Client: The target's only tyrosine lies in the helical site this nanobody is meant to cover. What does that site want from a binder?

The target is a TubC N-terminal docking domain-containing protein from Gammaproteobacteria: MTVLDHSSVEALVEAICQKGCLRVRRDIAVLESGADLPETLGLDPSERQALLRELKDIMAVYGESCRLD

The starting nanobody is: QLQLVESGGGLVQPGGSLRLSCAASGFPIAFHGGAWVRQPHGKGLEYIATISAIFGRIWYSDSVKGRFTISRDNAKNTLYLQMNSLKPEDTAMYYCARLLFVDDTYELDYKGQGTQVTVSS

Computed backbone of the complex, before any changes:
């Protein structure tokens, strides 16, 4: 397997997104409430804000795929 | 009801082209890493192309680089492999695979049933 270069935020985005888009929606709500996810423990505030912004952007573009049945 | 279904294989002459498709169902294709892997008869699996979740970072093995192109259509929930300049050595069963991202590496999570590609005069 080829190892890909990732920033710490990109790695977290991939880890969160592979849980499925319904879970991403829930995770966004958790972060917006000020709570942490297991994946966000230890992030500084700027990293946390960057992650939240990226997840929201992803859901704006890709979130319609949540209904693939 | 997770499913990956490959299509587009067949018999082709050396120098020819084929386009493989992989229709995904049960999950959004952009949310996982994707791969094409191949298995020549009686041999092991070879990863030939990957595309990362969301950001679409692409890797090719040296054996196919410059001849094959991986792509992803999120609206159709489908992964593609365009194969040009085919050689007899490309003869194999071709599988679409979903990858799991674990500890900064990709691991094979699920593999389809495959489509045969045969390159022969």
């Amino acid at each position: 397997m080829t190892v890909l270069d990732h920033s710490s935020v990109e790695a977290l985005v991939e880890a969160i997104c592979q849980k499925g888009c319904l879970r991403v929606r829930r995770d966004i709500a958790v972060l917006e409430s000020g709570a942490d996810l297991p994946e966000t423990l230890g992030l500084d505030p700027s990293e946390r804000q960057a992650l939240l912004r990226e997840l929201k952007d992803i859901m704006a573009v890709y979130g319609e795929s949540c209904r693939l049945d | 009801q997770l499913q990956l279904v490959e299509s587009g294989g067949g018999l082709v002459q050396p120098g020819g082209s084929l386009r493989l498709s992989c229709a995904a169902s049960g999950f959004p294709i952009a949310f996982h890493g994707g791969a094409w892997v191949r298995q020549p008869h009686g041999k092991g699996l070879e990863y030939i192309a990957t595309i990362s979740a969301i950001f679409g970072r692409i890797w090719y093995s040296d054996s196919v680089k410059g001849r094959f192109t991986i792509s992803r259509d999120n609206a159709k929930n489908t992964l593609y492999l365009q194969m040009n300049s085919l050689k007899p050595e490309d003869t194999a069963m071709y599988y679409c695979a979903r990858l799991l991202f674990v500890d900064d590496t990709y691991e094979l999570d699920y593999k389809g049933q495959g489509t045969q590609v045969t390159v022969s005069s």

Consultant: Every structure and every effect on binding here is a computational prediction, not a measurement. Numbering runs sequentially along each chain, not by an antibody scheme. Each mutant is compared with the best design so far, the parent sequence.

Client: Binder R57 forms a salt bridge with target E10. Any binding penalty from R57N?

Consultant: None is predicted, and no bonus either. Asparagine only grazes E10 and the binder shifts position, so the bridge seems dispensable. The parent sequence keeps R57.

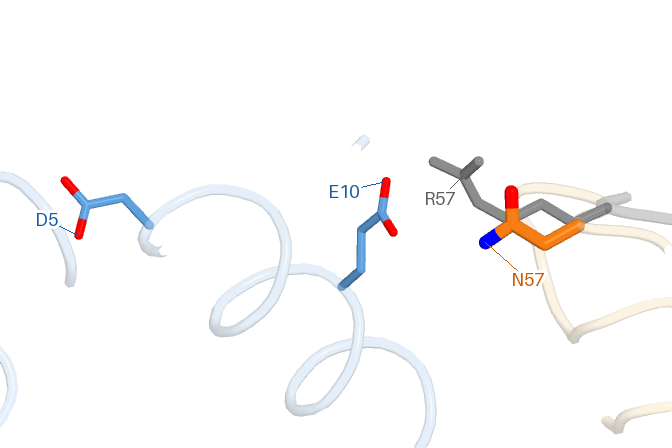
R57N beside target D5 and E10, with the old side chain gray, the new one orange and target residues blue. Dashes in these pictures mark polar contacts in a single prediction; only those that persist from model to model count as bonds in the text.

Client: Binder F55 rests against target E10, V13 and E54. Judge F55L: does binding drop?

Consultant: Yes, predicted binding drops sharply, and no reliable bound arrangement emerges. Leucine probably lacks the ring's reach and flat surface.

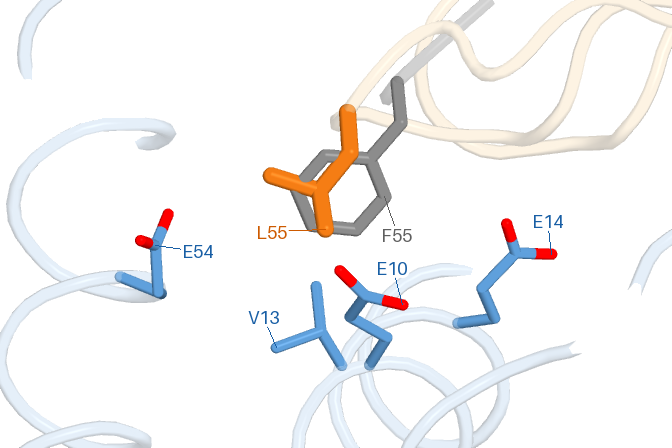
F55L with target E10, V13, E14 and E54.

Client: Binder F31 nestles among target C17, G20, C21, I58, M59 and that tyrosine, Y62. Is F31V tolerated without loss of affinity?

Consultant: No, much of the predicted affinity is lost, and the binder's placement becomes uncertain. Valine is likely too small to fill this hydrophobic patch between helices.

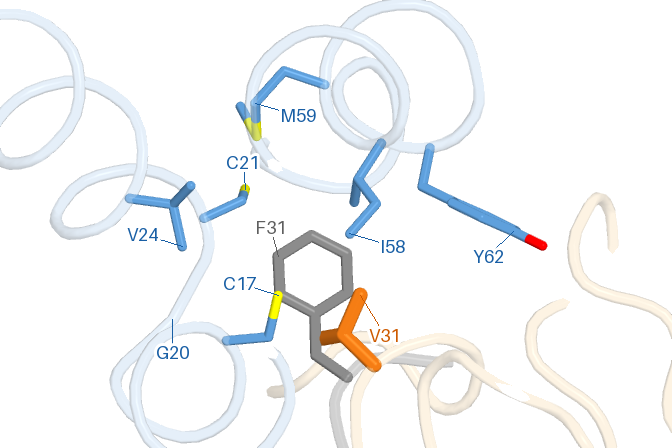
F31V laid onto the parent's pose, near target C17, C21, I58, M59 and Y62.

Client: Back to binder F55, against target E10, V13 and E54. Does F55Y weaken or strengthen the association?

Consultant: It strengthens the modelled association. The ring keeps those neighbors and adds a hydrogen bond to E54, plausibly the reason. Binder F27 also gains a backbone hydrogen bond with target L68, and binder P28 meets target D69. F55Y joins the parent sequence.

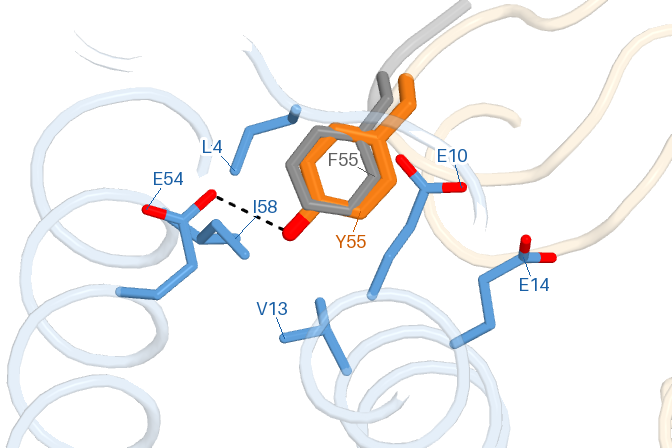
F55Y with target E10, V13 and E54.

Client: Binder A30 touches target Y62. Binder F101 lies against target A11, E14 and A15, with a backbone hydrogen bond to Q18. Any penalty from A30V/F101L?

Consultant: None; it's a predicted bonus, and both swaps carry forward. V30 still touches Y62, while L101 keeps E14 and the Q18 bond. Binder L100 reaches Q18, though binder F31 and N74 lose target G20 and Y62, respectively. Valine may cover the tyrosine better, but neither swap can be credited alone.

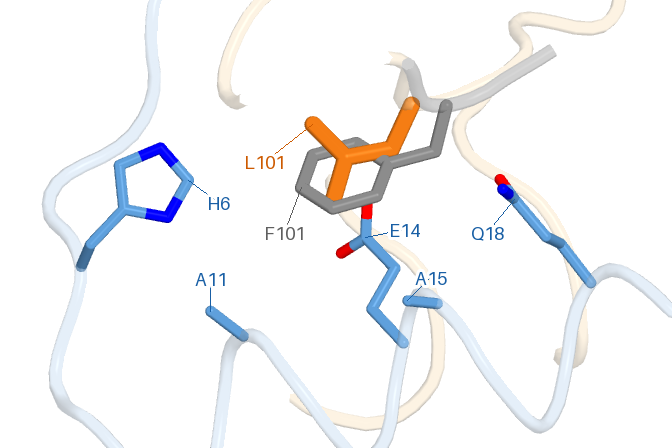
F101L with target A11, E14, A15 and Q18.

Client: Binder D104 has no lasting target contact. Does binding drop with D104S?

Consultant: No, it holds steady in the prediction. Serine merely brushes target V3, suggesting a peripheral position. The swap isn't kept.

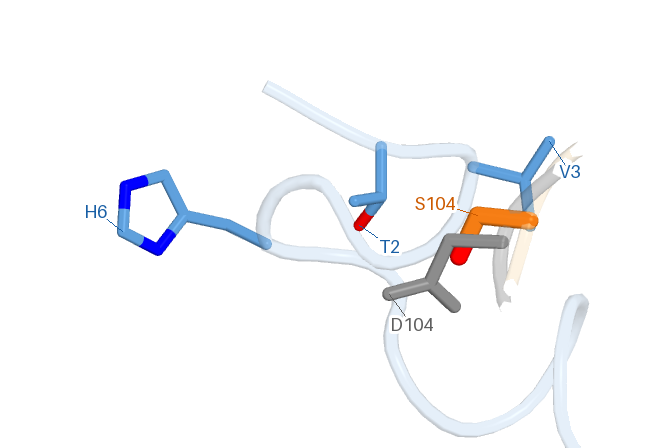
D104S near target T2, V3 and H6.

Client: Binder V30 touches target Y62, and binder Y106 leans on target L4 and hydrogen-bonds to E14. Is V30A/Y106L tolerated?

Consultant: No, expected affinity falls steeply. Alanine hardly reaches Y62 and leucine makes no stable contact, although binder F31 regains target G20. Lost packing, the lost hydrogen bond or both could be responsible.

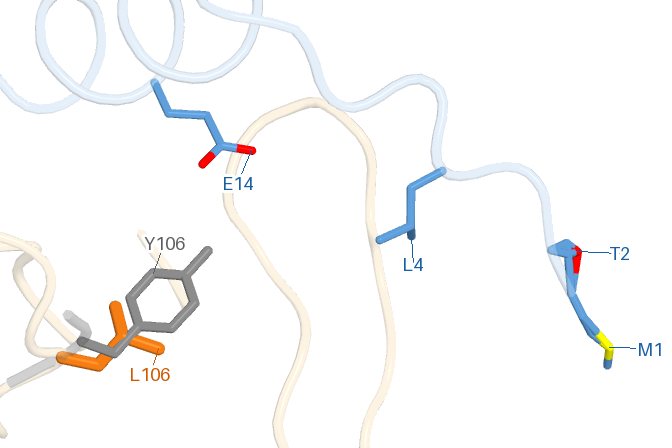
Y106L near target M1, T2, L4 and E14.

Client: Binder H32 sits against target Q18. Does H32E weaken or strengthen the association?

Consultant: It greatly weakens the predicted association, leaving no dependable placement. A negative charge may be unwelcome near a target helix already carrying E10 and E14.

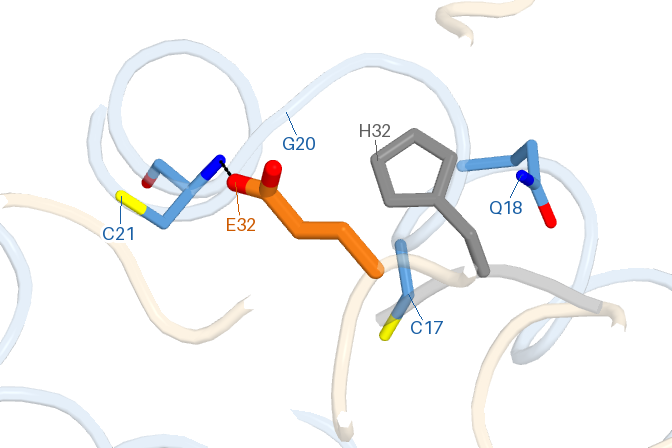
H32E with target C17, Q18, G20 and C21.

Client: Binder T105 contacts target M1. Any penalty from T105M?

Consultant: Neither penalty nor bonus is computed, so T105 stays. Methionine finds no steady partner, suggesting that contact with the target's tip matters little.

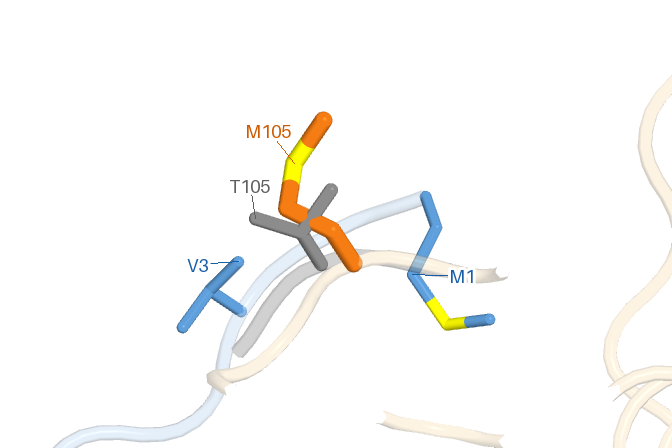
T105M near target M1 and V3.

Client: Binder A53 lies against target E14. Judge the A53Y mutant: does binding drop?

Consultant: Yes, modelled binding plunges, with no convincing docked arrangement. There is probably no room for a ring so close to the helix.

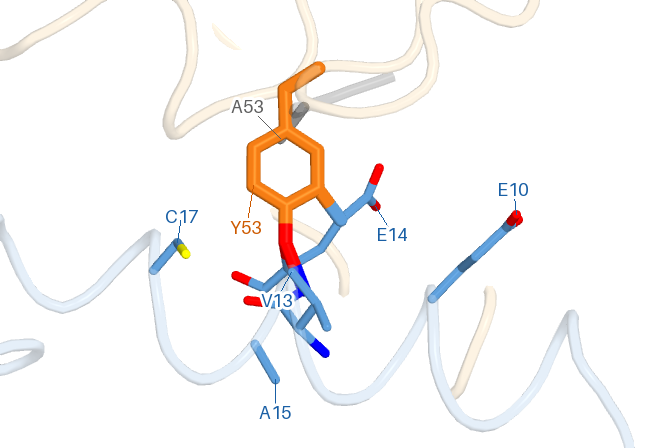
A53Y with target E10, V13, E14, A15 and C17.

Client: Is A53K tolerated at that same contact with target E14?

Consultant: No, predicted affinity suffers badly, and again the binder can't be placed reliably. Lysine could in principle pair with glutamate, so the two swaps together point to limited space.

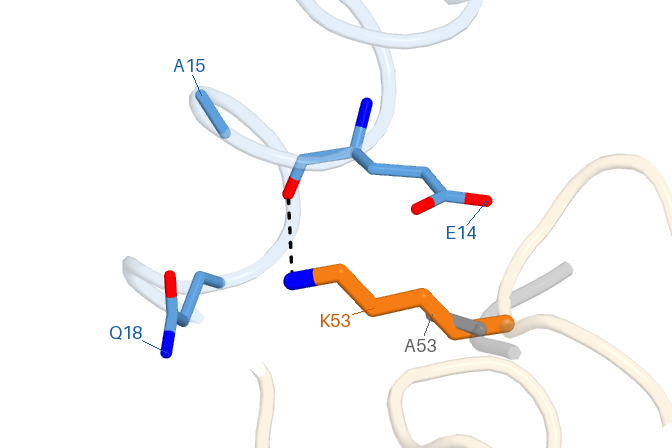
A53K with target E14, A15 and Q18.

Client: Binder H32 touches target Q18, while binder Y106 engages target L4 and E14. Does H32T/Y106S weaken or strengthen the association?

Consultant: It weakens it severely in the model. Threonine retains Q18, but serine only skims target M1, and binder L101 loses E14. Removing the tyrosine is the likelier cause, though the swaps aren't separated.

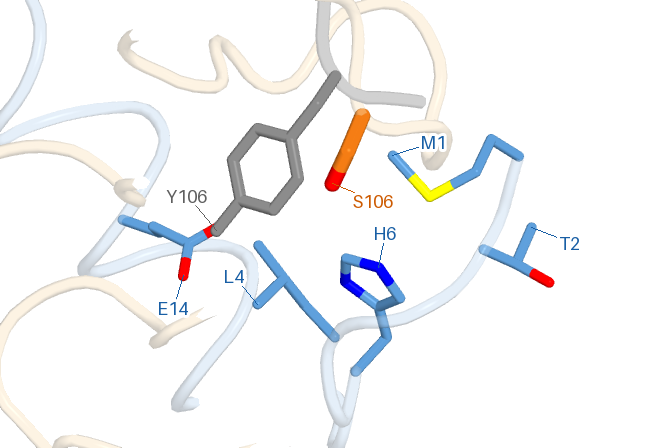
Y106S near target M1, L4 and E14.

Client: Binder S52 just grazes target E14. Any penalty from S52R?

Consultant: None predicted, but no bonus, so S52 stays. Arginine lies against target H6 and E14, hydrogen-bonding to the first and forming a salt bridge with the second, while binder W59 meets target M1. Binder L101 loses E14, however; that and the cost of desolvating charges may cancel the gains.

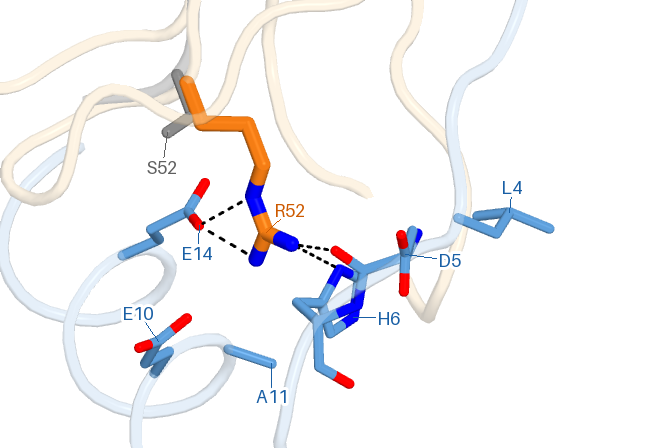
S52R with target H6, E10 and E14.

Client: Binder P28 rests on target S65, and binder Y106 holds target L4 and E14. Does binding drop with P28T/Y106D?

Consultant: Yes, computed binding drops a long way. T28 makes a backbone hydrogen bond with target D69, but D106 has no lasting contact. The binder shifts, its F31 reaching target V24 and its L100 leaving target Q18. Aspartate may be repelled by E14, and losing proline may loosen its loop.

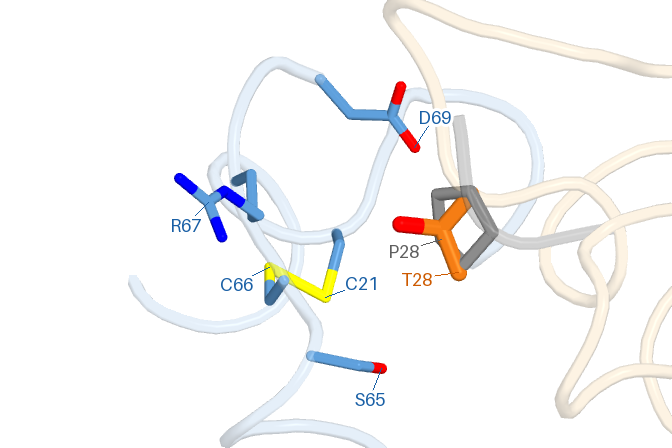
P28T with target S65, C66, R67 and D69.

Client: Binder S52 brushes target E14, and binder D104 has no regular partner. Is S52T/D104G tolerated?

Consultant: Yes, with predicted affinity about unchanged. Threonine scarcely reaches E14 and glycine stays unengaged, so presumably the interface hardly notices. Neither is kept.

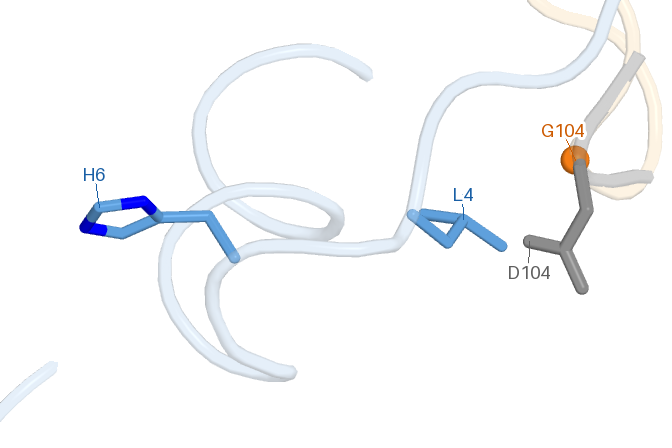
D104G near target L4 and H6.

Client: Binder L101 touches target E14 and has a backbone bond to Q18; binder Y106 contacts target L4 and E14. Does L101F/Y106L weaken or strengthen the association?

Consultant: It is predicted to weaken it greatly. F101 keeps only the Q18 bond, L106 disengages, and binder P28 loses target S65. Every mutant replacing Y106 fares much worse, which implicates the tyrosine, although it is never swapped alone.

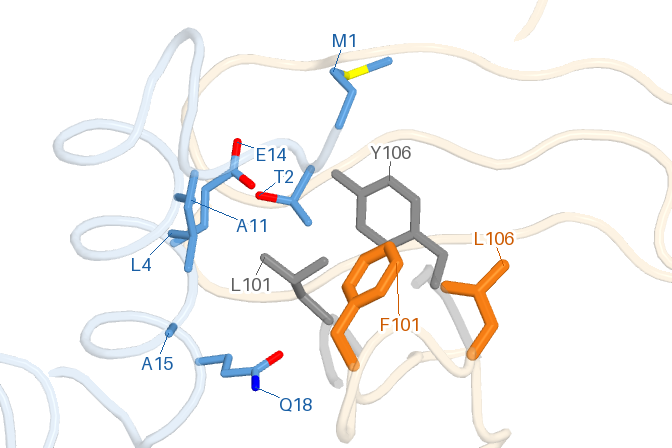
L101F/Y106L with target L4, A11, E14 and Q18.

Client: Binder G34 makes no sustained contact with the target. Any penalty from G34M?

Consultant: None; the prediction is a bonus, and G34M enters the parent sequence. Methionine makes no sustained contact either, so contacts don't explain it. It might support the binding loops from within the nanobody.

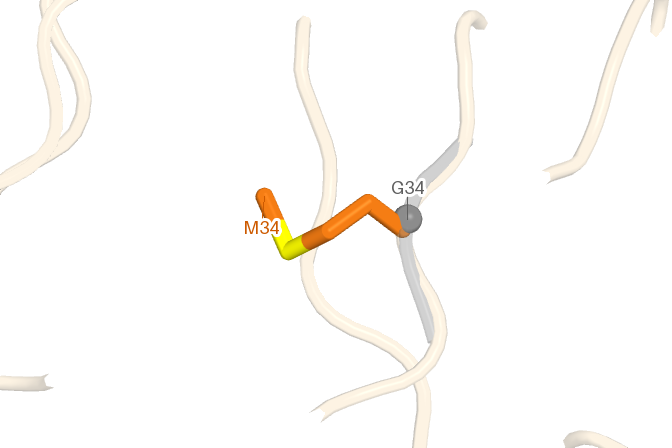
G34M, with no target residue close enough to be drawn.

Client: Which design comes out best overall?

Consultant: The A30V/G34M/F55Y/F101L mutant, predicted to bind far better than the start, with a confidently modelled interface: QLQLVESGGGLVQPGGSLRLSCAASGFPIVFHGMAWVRQPHGKGLEYIATISAIYGRIWYSDSVKGRFTISRDNAKNTLYLQMNSLKPEDTAMYYCARLLLVDDTYELDYKGQGTQVTVSS

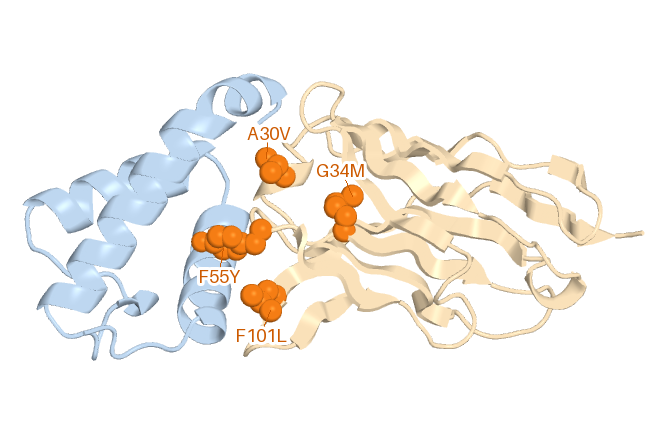
The whole final complex, with the target pale blue, the binder pale orange and side chains that differ from the start as orange spheres.

Client: So what does this target want from a binder?

Consultant: The predictions favor aromatic side chains at three binder positions: F31 in the hydrophobic patch around target C17, C21, I58, M59 and Y62; Y55 across target E10 and V13, hydrogen-bonded to E54; and probably Y106, hydrogen-bonded to target E14. Around these, they favor a small binder A53 against E14 and methionine at binder position 34. Binder V30 and L101 are favored as a pair, one on target Y62 and the other by target E14 and Q18.

They argue against smaller aliphatic residues at binder positions 31 and 55, bulk at 53, glutamate at 32 and, less certainly, any loss of Y106. The swaps at binder positions 52, 57, 104 and 105 make little predicted difference, even when a salt bridge is gained or lost.